Scientist: The target is an HTH iclR-type domain-containing protein from Halobacteria: MTRSATTTPDVSLPTDLDSARAKLVFLYLAAADGATADDLRDDLAVTKGTVLSITGTLRERGYLERRDGRYELA

The starting design is an antibody Fv: VH: QVQLVQSGAEMKKPGASVKVSCKASGYTFTQFYMHWVRQAPGQGLEWMGWINTKSGDTNYAQKFQDWVTMTRDTSINTAYMELRLRSDDTAVYYCARSSLYVRNSGIKDWGQGTLVTVSS VL: DIQMTQSPSFLSASVGDRVTITCRASQGISNYLAWYQQKPGKAPKLLIYAASRLKRGVPSRFGGSGSGTEFTLTISSLQPEDFATYYCQQDYNGIYTFGPGTKVEIK

This is the structural model for those sequences.
């Protein structure tokens, strides 16, 4: 879910994101300027386990950070 | 937490060079541009250029094209700006990072600044 | 070469005032515009990116608007901590240009 229809982030997807879900999480975080695991679960209609797996991989690769229970693009 | 820690103040004469370092921590160094921005006393912000810390590619403001060299060492997460100094180059020099992946996201994290004083 | 101007250069205001700062680009820059706050002796702090998107942690009294060549930063109710210098910055073609700044002072 985007937070602003009038202002579009200029996003380039990293080339090592292999899965559609990883790409979607990356784009979601860019558009929403961060999200909780619950936001990602609810808005992307996936399980919380799937969210944690994807965000864990993205964190390991340096693409996002976690602060105060929220995931943000690094 | 993201930190950009710069080397200490320098005092130089015109014609000398200065090399300012910027050590990054708390994030994946190679996922960002590193910018250098200077500010003369009492003046505004002046962008000097960026280095793509992943590729090593640089993009300099035209004013600095023949005077500045930006490098990085990914093994120690450190960016460098080397400038061939003229008498009007006294300023605070900042390093700052921006996203490689969200271009219009601004320059989000800045170092503390390094004062370089050029006196004859 | 994209030139950036700001108006006013100086602004004297009281706590509680609504403050508006204008930034103009010499050519269209779409939404590639950011706003920064800088206090004396400190590095600049990003407030707004992509013309209107508020950076996380920045108070909601700050707002940005505009596109193309004309942009505004608005502070809806000025607070004591908002007395600072404000810069706009464009990055349309990978070349970065700051505006000259607007100093907001206590009346």
């Amino acid at each position: 879910m985007t937070r602003s229809a009038t202002t579009t982030p200029d996003v380039s997807l990293p080339t090592d994101l292999d899965s559609a879900r990883a790409k979607l999480v990356f784009l979601y975080l860019a558009a929403a300027d961060g999200a909780t695991a619950d936001d990602l679960r609810d808005d992307l209609a996936v399980t919380k386990g799937t969210v944690l797996s994807i965000t864990g991989t993205l964190r390991e690769r340096g693409y996002l950070e976690r602060r105060d229970g929220r995931y943000e693009l690094a | 937490q993201v930190q950009l820690v710069q080397s200490g103040a320098e005092m130089k004469k015109p014609g000398a060079s200065v090399k300012v370092s910027c050590k990054a921590s708390g994030y994946t160094f190679t996922q960002f541009y590193m910018h250098w921005v200077r500010q003369a006393p009492g003046q505004g912000l002046e962008w000097m250029g960026w280095i793509n810390t992943k590729s090593g590619d640089t993009n300099y403001a035209q004013k600095f094209q023949d005077w500045v060299t930006m490098t990085r060492d990914t093994s120690i997460n450190t960016a460098y700006m080397e400038l061939r100094l003229r008498s009007d180059d006294t300023a605070v020099y900042y390093c700052a990072r921006s996203s490689l992946y969200v271009r219009n996201s601004g320059i989000k994290d800045w170092g503390q600044g390094t004062l370089v004083t050029v006196s004859s | 070469d994209i030139q950036m101007t700001q108006s006013p250069s100086f602004l004297s205001a009281s706590v509680g005032d609504r403050v508006t700062i204008t930034c103009r680009a010499s050519q269209g820059i779409s939404n590639y515009l950011a706003w920064y706050q800088q206090k004396p002796g400190k590095a600049p702090k990003l407030l707004i990116y992509a013309a209107s998107r508020l950076k996380r942690g920045v108070p909601s009294r700050f707002g940005g608007s505009g596109s193309g060549t004309e942009f505004t930063l608005t502070i809806s109710s000025l607070q004591p901590e908002d007395f600072a210098t404000y810069y706009c910055q464009q990055d349309y073609n990978g070349i970065y240009t700051f505006g000259p700044g607007t100093k907001v002072e206590i009346k």

How does it sit?

Colleague: Numbering each chain sequentially, VH Tyr101, Arg103 and Asn104 in CDR-H3 lie along the target's Thr8 to Pro14 stretch, with CDR-H1 beside target Tyr63. VL reaches the target's N-terminal loop, Asp33 and Glu72. All structures and outcomes here are computed predictions, not measurements.

Scientist: Would VH Q31N + VH F32H + VL I95T hurt binding?

Colleague: No, it should help, so all three carry forward. In CDR-H1, Asn31 keeps glutamine's contacts with target Arg61 and Tyr63 and adds a hydrogen bond to the target's Gly62 backbone. VH His32 rests on target Ala74 as phenylalanine did, while VL position 95 makes no lasting contact either way. No single change can take the credit.

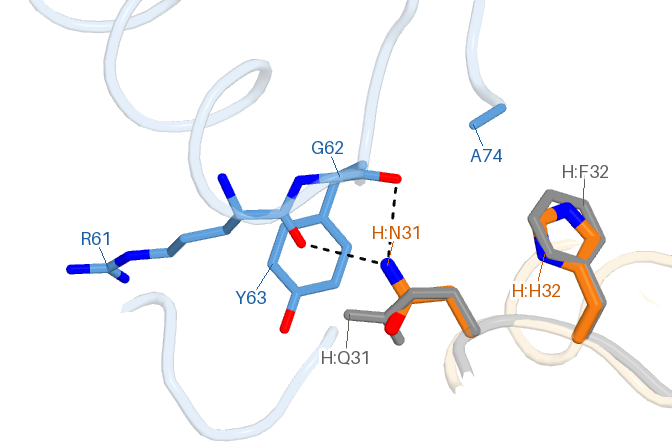
VH Q31N + VH F32H near target Arg61, Gly62, Tyr63 and Ala74, with old side chains gray, new ones orange and target residues blue. Dashes in these pictures mark polar contacts in a single prediction; some don't hold up in repeat predictions, and the text doesn't count them.

Scientist: Is VH N104W predicted to improve on the best design so far?

Colleague: No, it's a step backward, so we keep asparagine, which hydrogen-bonds to the backbone of target Thr8 and Asp10. Tryptophan trades those bonds for packing against target Asp10, Val11 and Ala30, and the binder shifts. A small polar side chain seems to suit this loop better.

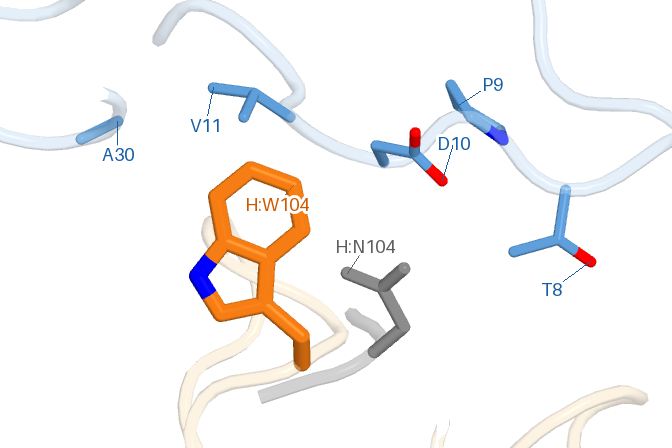
VH N104W beside target Thr8 to Val11 and Ala30.

Scientist: Is VH V102I + VH N104G + VL S52A harmful or helpful to the complex?

Colleague: Harmful, in the prediction. VH Ile102 settles against target Pro9 and Leu73, which valine only grazed, but VH Gly104 loses asparagine's contacts, and VL Ala52 loses a faint touch on target Thr6 and Thr7. The missing asparagine bonds are a plausible cause, though not isolated here.

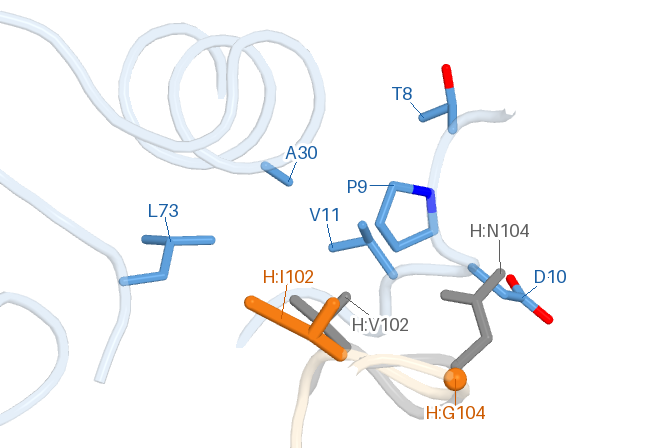
VH V102I + VH N104G near target Thr8, Pro9, Asp10 and Leu73.

Scientist: Would VH R103K weaken the hold on the target?

Colleague: No, likely no real effect. Lysine keeps the backbone pairing and packing with target Asp10, but loses the salt bridge to it and a hydrogen bond to target Ser12. That suggests the backbone matters most here. Without a gain, arginine stays.

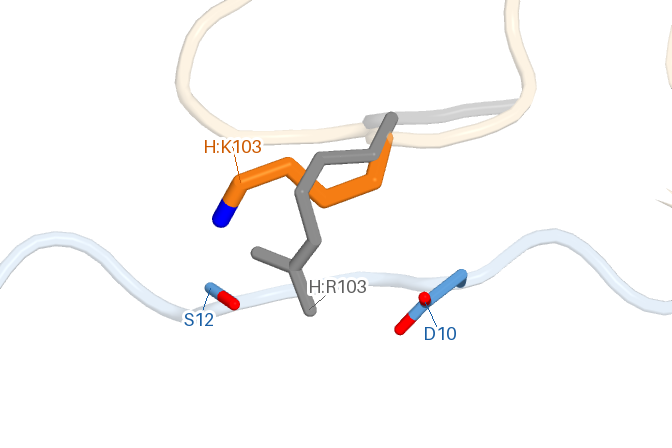
VH R103K beside target Asp10 and Ser12.

Scientist: Is the VH Y101S variant an improvement?

Colleague: No, it's predicted to be far worse. Tyrosine pairs its backbone with target Ser12 and nestles its ring against target Pro14, Phe26 and Tyr63. With serine, the binder can't be placed reliably, probably because so small a group cannot cover that hydrophobic patch.

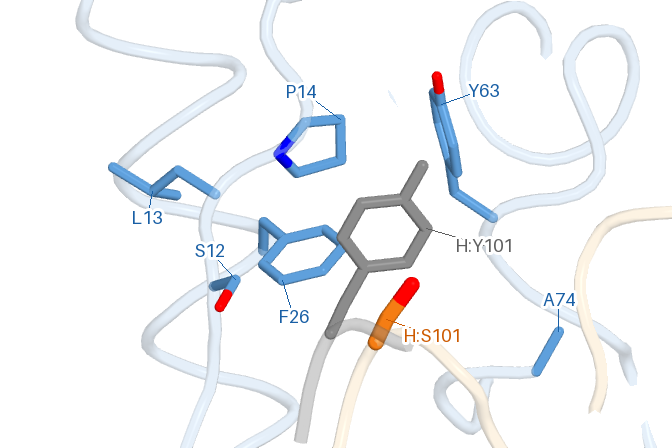
VH Y101S among target Ser12, Pro14, Phe26 and Tyr63.

Scientist: Does VL N31D + VL R56K help or harm?

Colleague: Neither; it's modelled as roughly neutral and isn't kept. In CDR-L1, Asp31 gives up asparagine's hydrogen bonds to the backbone of target Ala5, Thr6 and Thr8, leaning on Thr7 instead. In CDR-L2, Lys56 loses arginine's salt bridge to target Glu72. Those bonds appear dispensable in this combination.

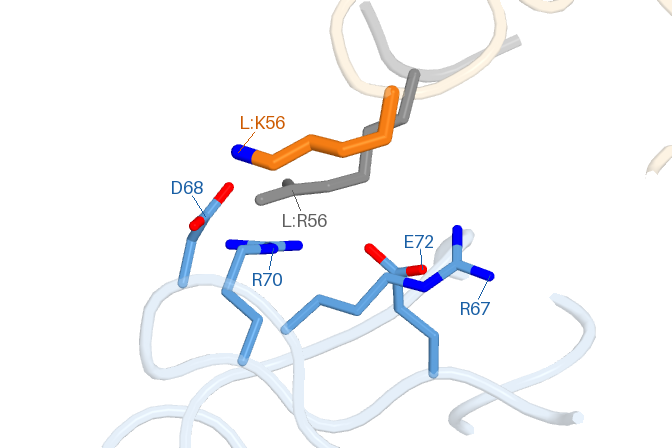
VL R56K near target Arg67, Asp68, Arg70 and Glu72.

Scientist: Would VH H32F, restoring the starting residue, hurt?

Colleague: No, it should actually help, and it joins the best design so far. Both rings lie against target Ala74, so the contacts don't explain the gain, though phenylalanine may better suit that nonpolar neighbour. The earlier improvement therefore probably comes from VH Q31N, VL I95T or both.

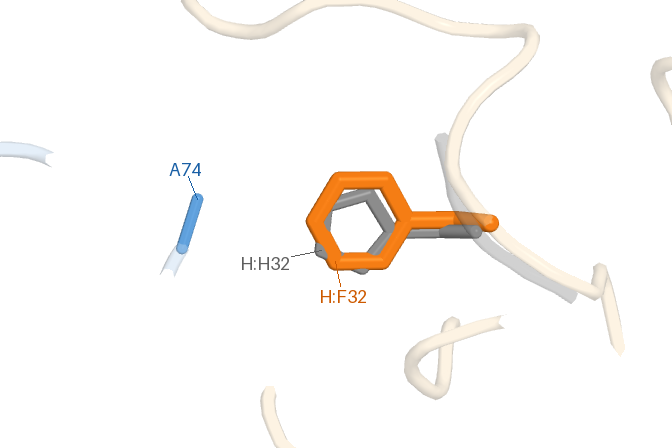
VH H32F beside target Ala74.

Scientist: Does VH Y101E + VL R56K improve on that?

Colleague: No, the prediction is a large step backward, with no dependable placement of the binder. VL Arg56 had salt bridges to target Asp68 and Glu72, but lysine was tolerated earlier. The likelier culprit is glutamate, which brings a charge to the hydrophobic patch that tyrosine covered.

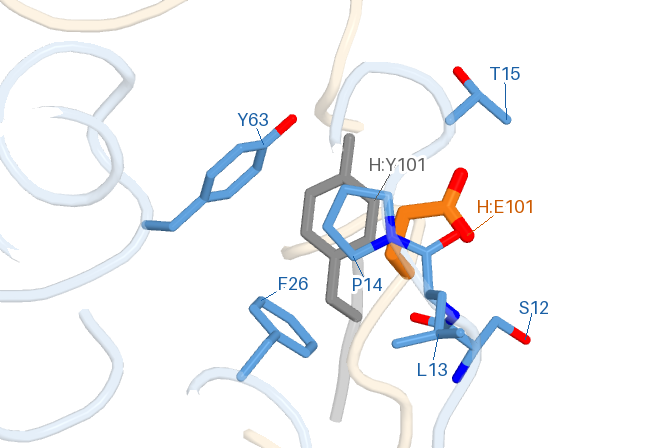
VH Y101E among target Ser12, Pro14, Phe26 and Tyr63.

Scientist: Is VH S99G harmful or helpful?

Colleague: It's predicted to be very harmful. Neither residue at this CDR-H3 position steadily touches the target, so direct contacts don't explain it. Elsewhere, hydrogen bonds from VH Lys108 to target Ala74 and from VL Arg53 to target Ala30 disappear. Glycine's flexibility may unsettle the loop.

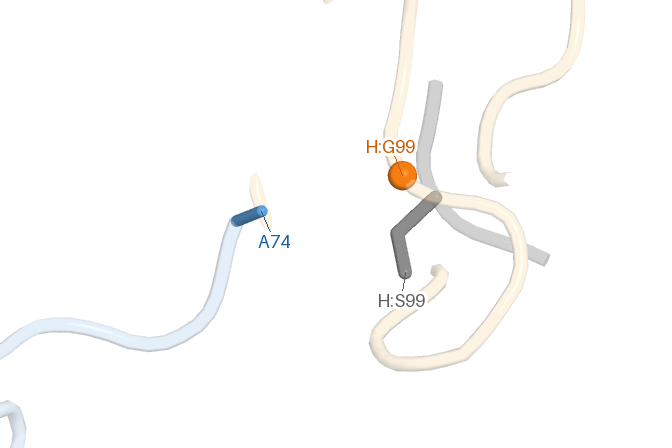
VH S99G with target Ala74.

Scientist: Would VH N31G hurt how the binder sticks?

Colleague: Yes, it's predicted to hurt badly, leaving the binding arrangement uncertain. Glycine has no side chain to bond with the backbone of target Arg61 and Gly62 or to rest on Tyr63, so CDR-H1 presumably loses an anchor.

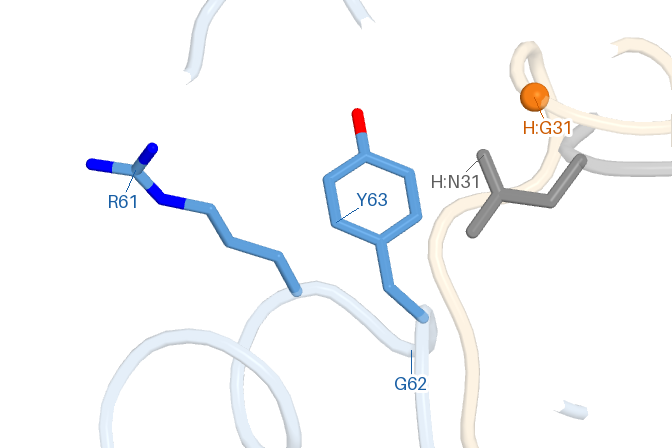
VH N31G beside target Arg61, Gly62 and Tyr63.

Scientist: Is VL A50T + VL D91N expected to beat the best design so far?

Colleague: Yes, it's an improvement, and both carry forward. In CDR-L2, Thr50 meets target Thr7, where alanine had no stable contact. Position 91 in CDR-L3 has none before or after losing its charge. VH Asn104 and VL Asn31 also regain hydrogen bonds to the target's Thr8 backbone. The pair may steady that target loop, but their contributions can't be separated.

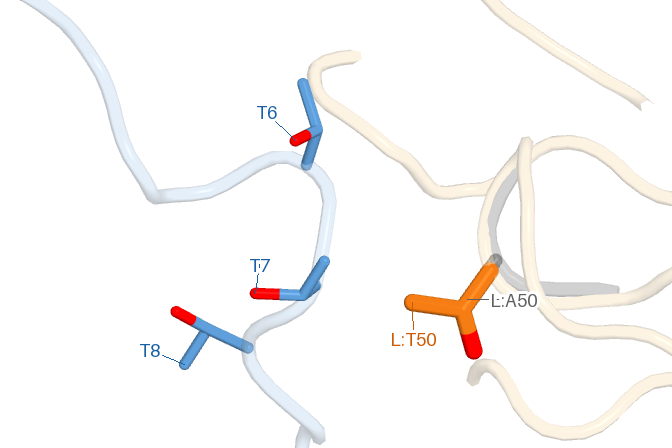
VL A50T beside target Thr6, Thr7 and Thr8.

Scientist: Does VH N31R + VH Y101F harm or help the complex?

Colleague: It's predicted to do a lot of harm. VH Phe101 retains tyrosine's contacts. VH Arg31 loses the hydrogen bond to target Gly62 but gains one to Tyr63 and a salt bridge to target Asp16. Those contacts don't account for the drop; arginine's bulk or the missing tyrosine hydroxyl could be responsible.

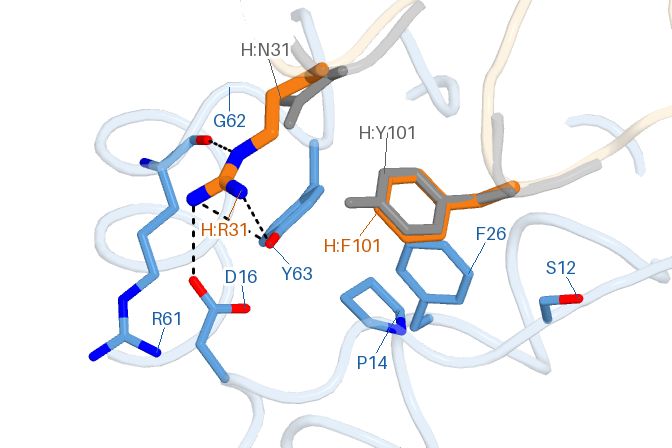
VH N31R + VH Y101F near target Pro14, Asp16, Phe26, Gly62 and Tyr63.

Scientist: Would VH N31S + VL R56F hurt binding?

Colleague: Yes, a large loss is expected. VH Ser31 still bonds to target Gly62 but lets go of Arg61 and Tyr63. VL Phe56 lies against target Arg70, giving up the salt bridges to Asp68 and Glu72. Either loss could matter, and new contacts with target Glu65 apparently don't compensate.

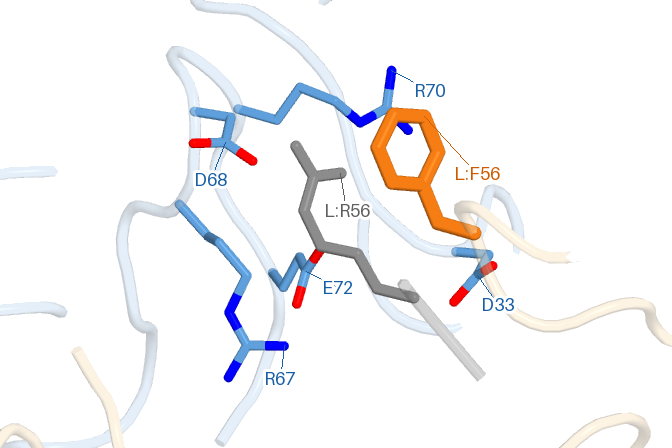
VL R56F near target Asp68, Arg70 and Glu72.

Scientist: Is VH N104H an improvement on the best design so far?

Colleague: No, it's modelled as much worse. Histidine hydrogen-bonds to target Asp10, but lacks asparagine's bonds to the backbone of target Thr8 and Asp10 and its packing on Pro9. Polarity alone seems insufficient; the amide's size and geometry probably count.

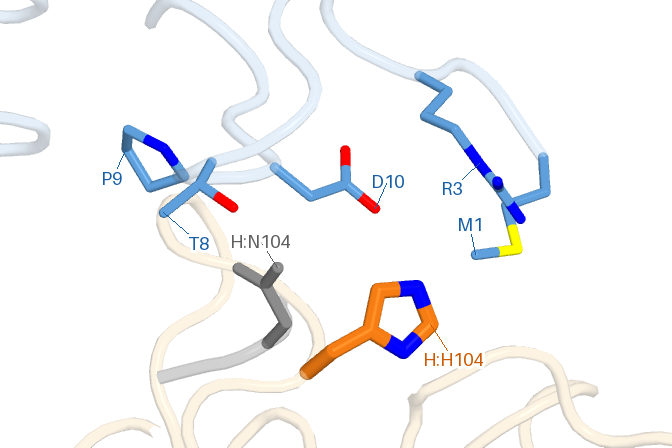
VH N104H beside target Thr8, Pro9 and Asp10.

Scientist: Is VH F32R + VH Y101I + VL T50H helpful or harmful?

Colleague: Severely harmful, by prediction, and no trustworthy arrangement emerges. The replaced residues touched target Ala74, the patch around Phe26, and Thr7, respectively. Losing the ring at VH 101 fits the serine and glutamate results, though the other changes may contribute.

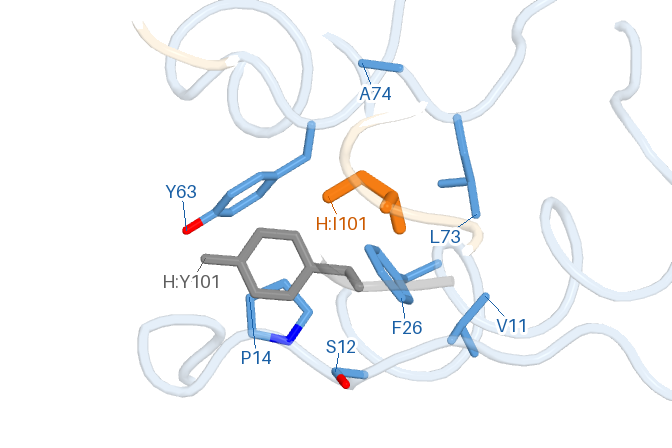
VH Y101I among target Ser12, Pro14, Phe26 and Tyr63.

Scientist: Would VH R103K + VL S30L hurt?

Colleague: No, it should make little difference, and neither is kept. Lysine again preserves the backbone pairing with target Asp10 without the salt bridge. Position 30 in CDR-L1 makes no persistent contact as serine or leucine.

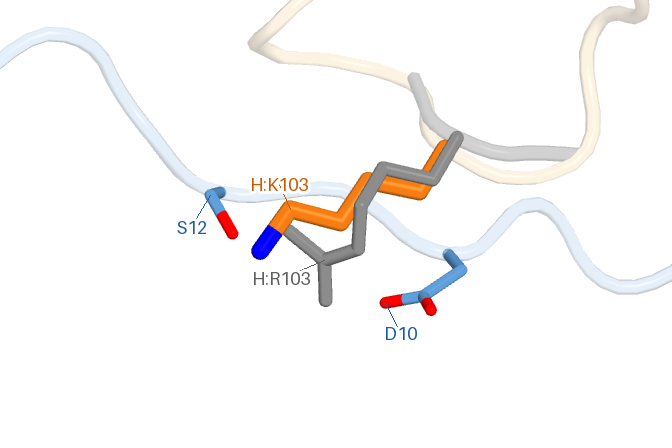
VH R103K with target Asp10 and Ser12.

Scientist: Does VH N31R + VL R53N improve the design?

Colleague: No, it's a big predicted setback. VH Arg31 again reaches target Asp16 while losing the bond to Gly62. In CDR-L2, Arg53 bonded to the backbone of target Thr7, Ala30 and Ala31, whereas the shorter asparagine only brushes Thr6 and Thr7. Both changes may cost something.

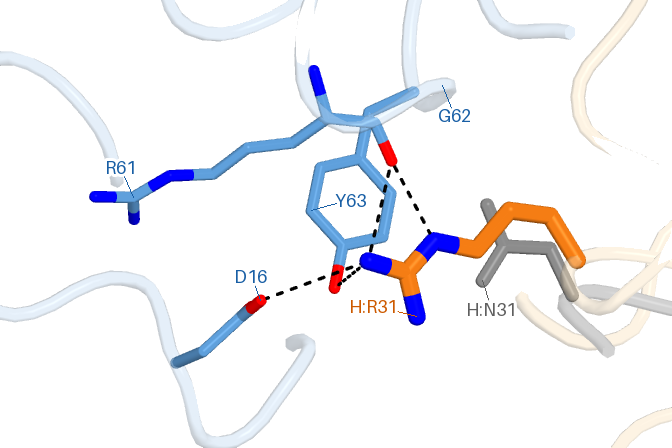
VH N31R near target Asp16, Arg61, Gly62 and Tyr63.

Scientist: Is VH R103Y + VL R53T harmful or helpful?

Colleague: Harmful, as computed. VH Tyr103 keeps the same contacts with target Asp10 as the tolerated lysine, while VL Thr53 loses arginine's hydrogen bonds and scarcely reaches target Thr7. That points toward the VL change, without isolating it.

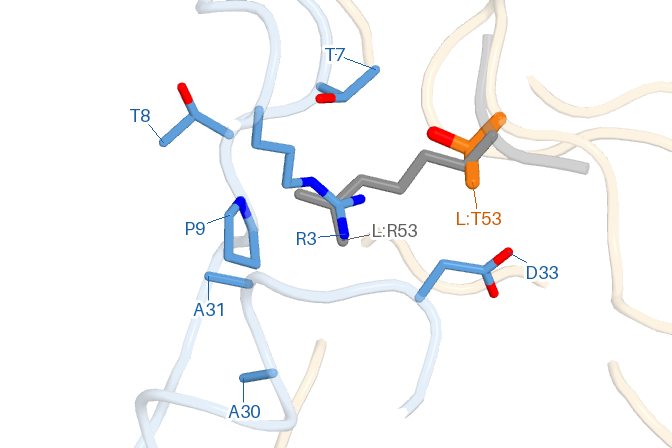
VL R53T near target Thr7, Ala30 and Ala31.

Scientist: Which design comes out best overall?

Colleague: The one with VH Q31N + VL A50T + VL D91N + VL I95T. It's predicted to be far better than the start, with a confidently modelled interface: VH: QVQLVQSGAEMKKPGASVKVSCKASGYTFTNFYMHWVRQAPGQGLEWMGWINTKSGDTNYAQKFQDWVTMTRDTSINTAYMELRLRSDDTAVYYCARSSLYVRNSGIKDWGQGTLVTVSS VL: DIQMTQSPSFLSASVGDRVTITCRASQGISNYLAWYQQKPGKAPKLLIYTASRLKRGVPSRFGGSGSGTEFTLTISSLQPEDFATYYCQQNYNGTYTFGPGTKVEIK

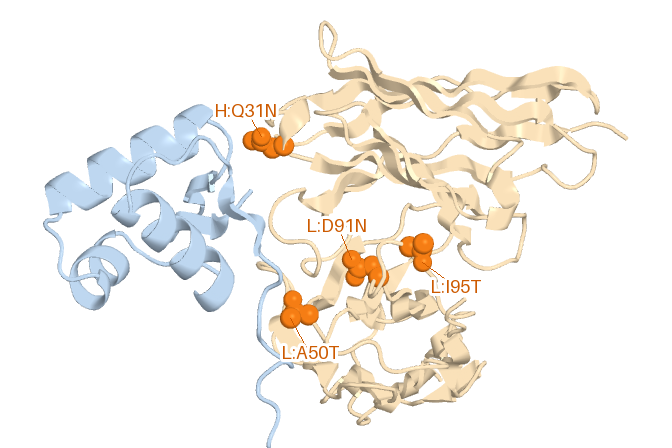
The whole final complex, with the target pale blue, the binder pale orange and side chains that differ from the start as orange spheres.

Scientist: What does this target want from a binder?

Colleague: The predictions favor hydrogen bonds to its exposed backbone, arranged around an aromatic anchor. That means tyrosine at VH 101 against target Pro14, Phe26 and Tyr63, asparagine at VH 104 for target Thr8 and Asp10, and asparagine at VH 31 for target Arg61 and Gly62. VH 103 accepts arginine or lysine, and VH 32 prefers phenylalanine to histidine.

On evidence from combined changes, they also favor a long hydrogen-bond donor, arginine, at VL 53, a positive residue at VL 56, and VL Thr50 together with Asn91.

They argue against glycine at VH 31 or 99, small or charged residues at VH 101, and rings at VH 104. An extra salt bridge is no guarantee either: both variants with VH Arg31 gain one, and both are predicted to fare far worse.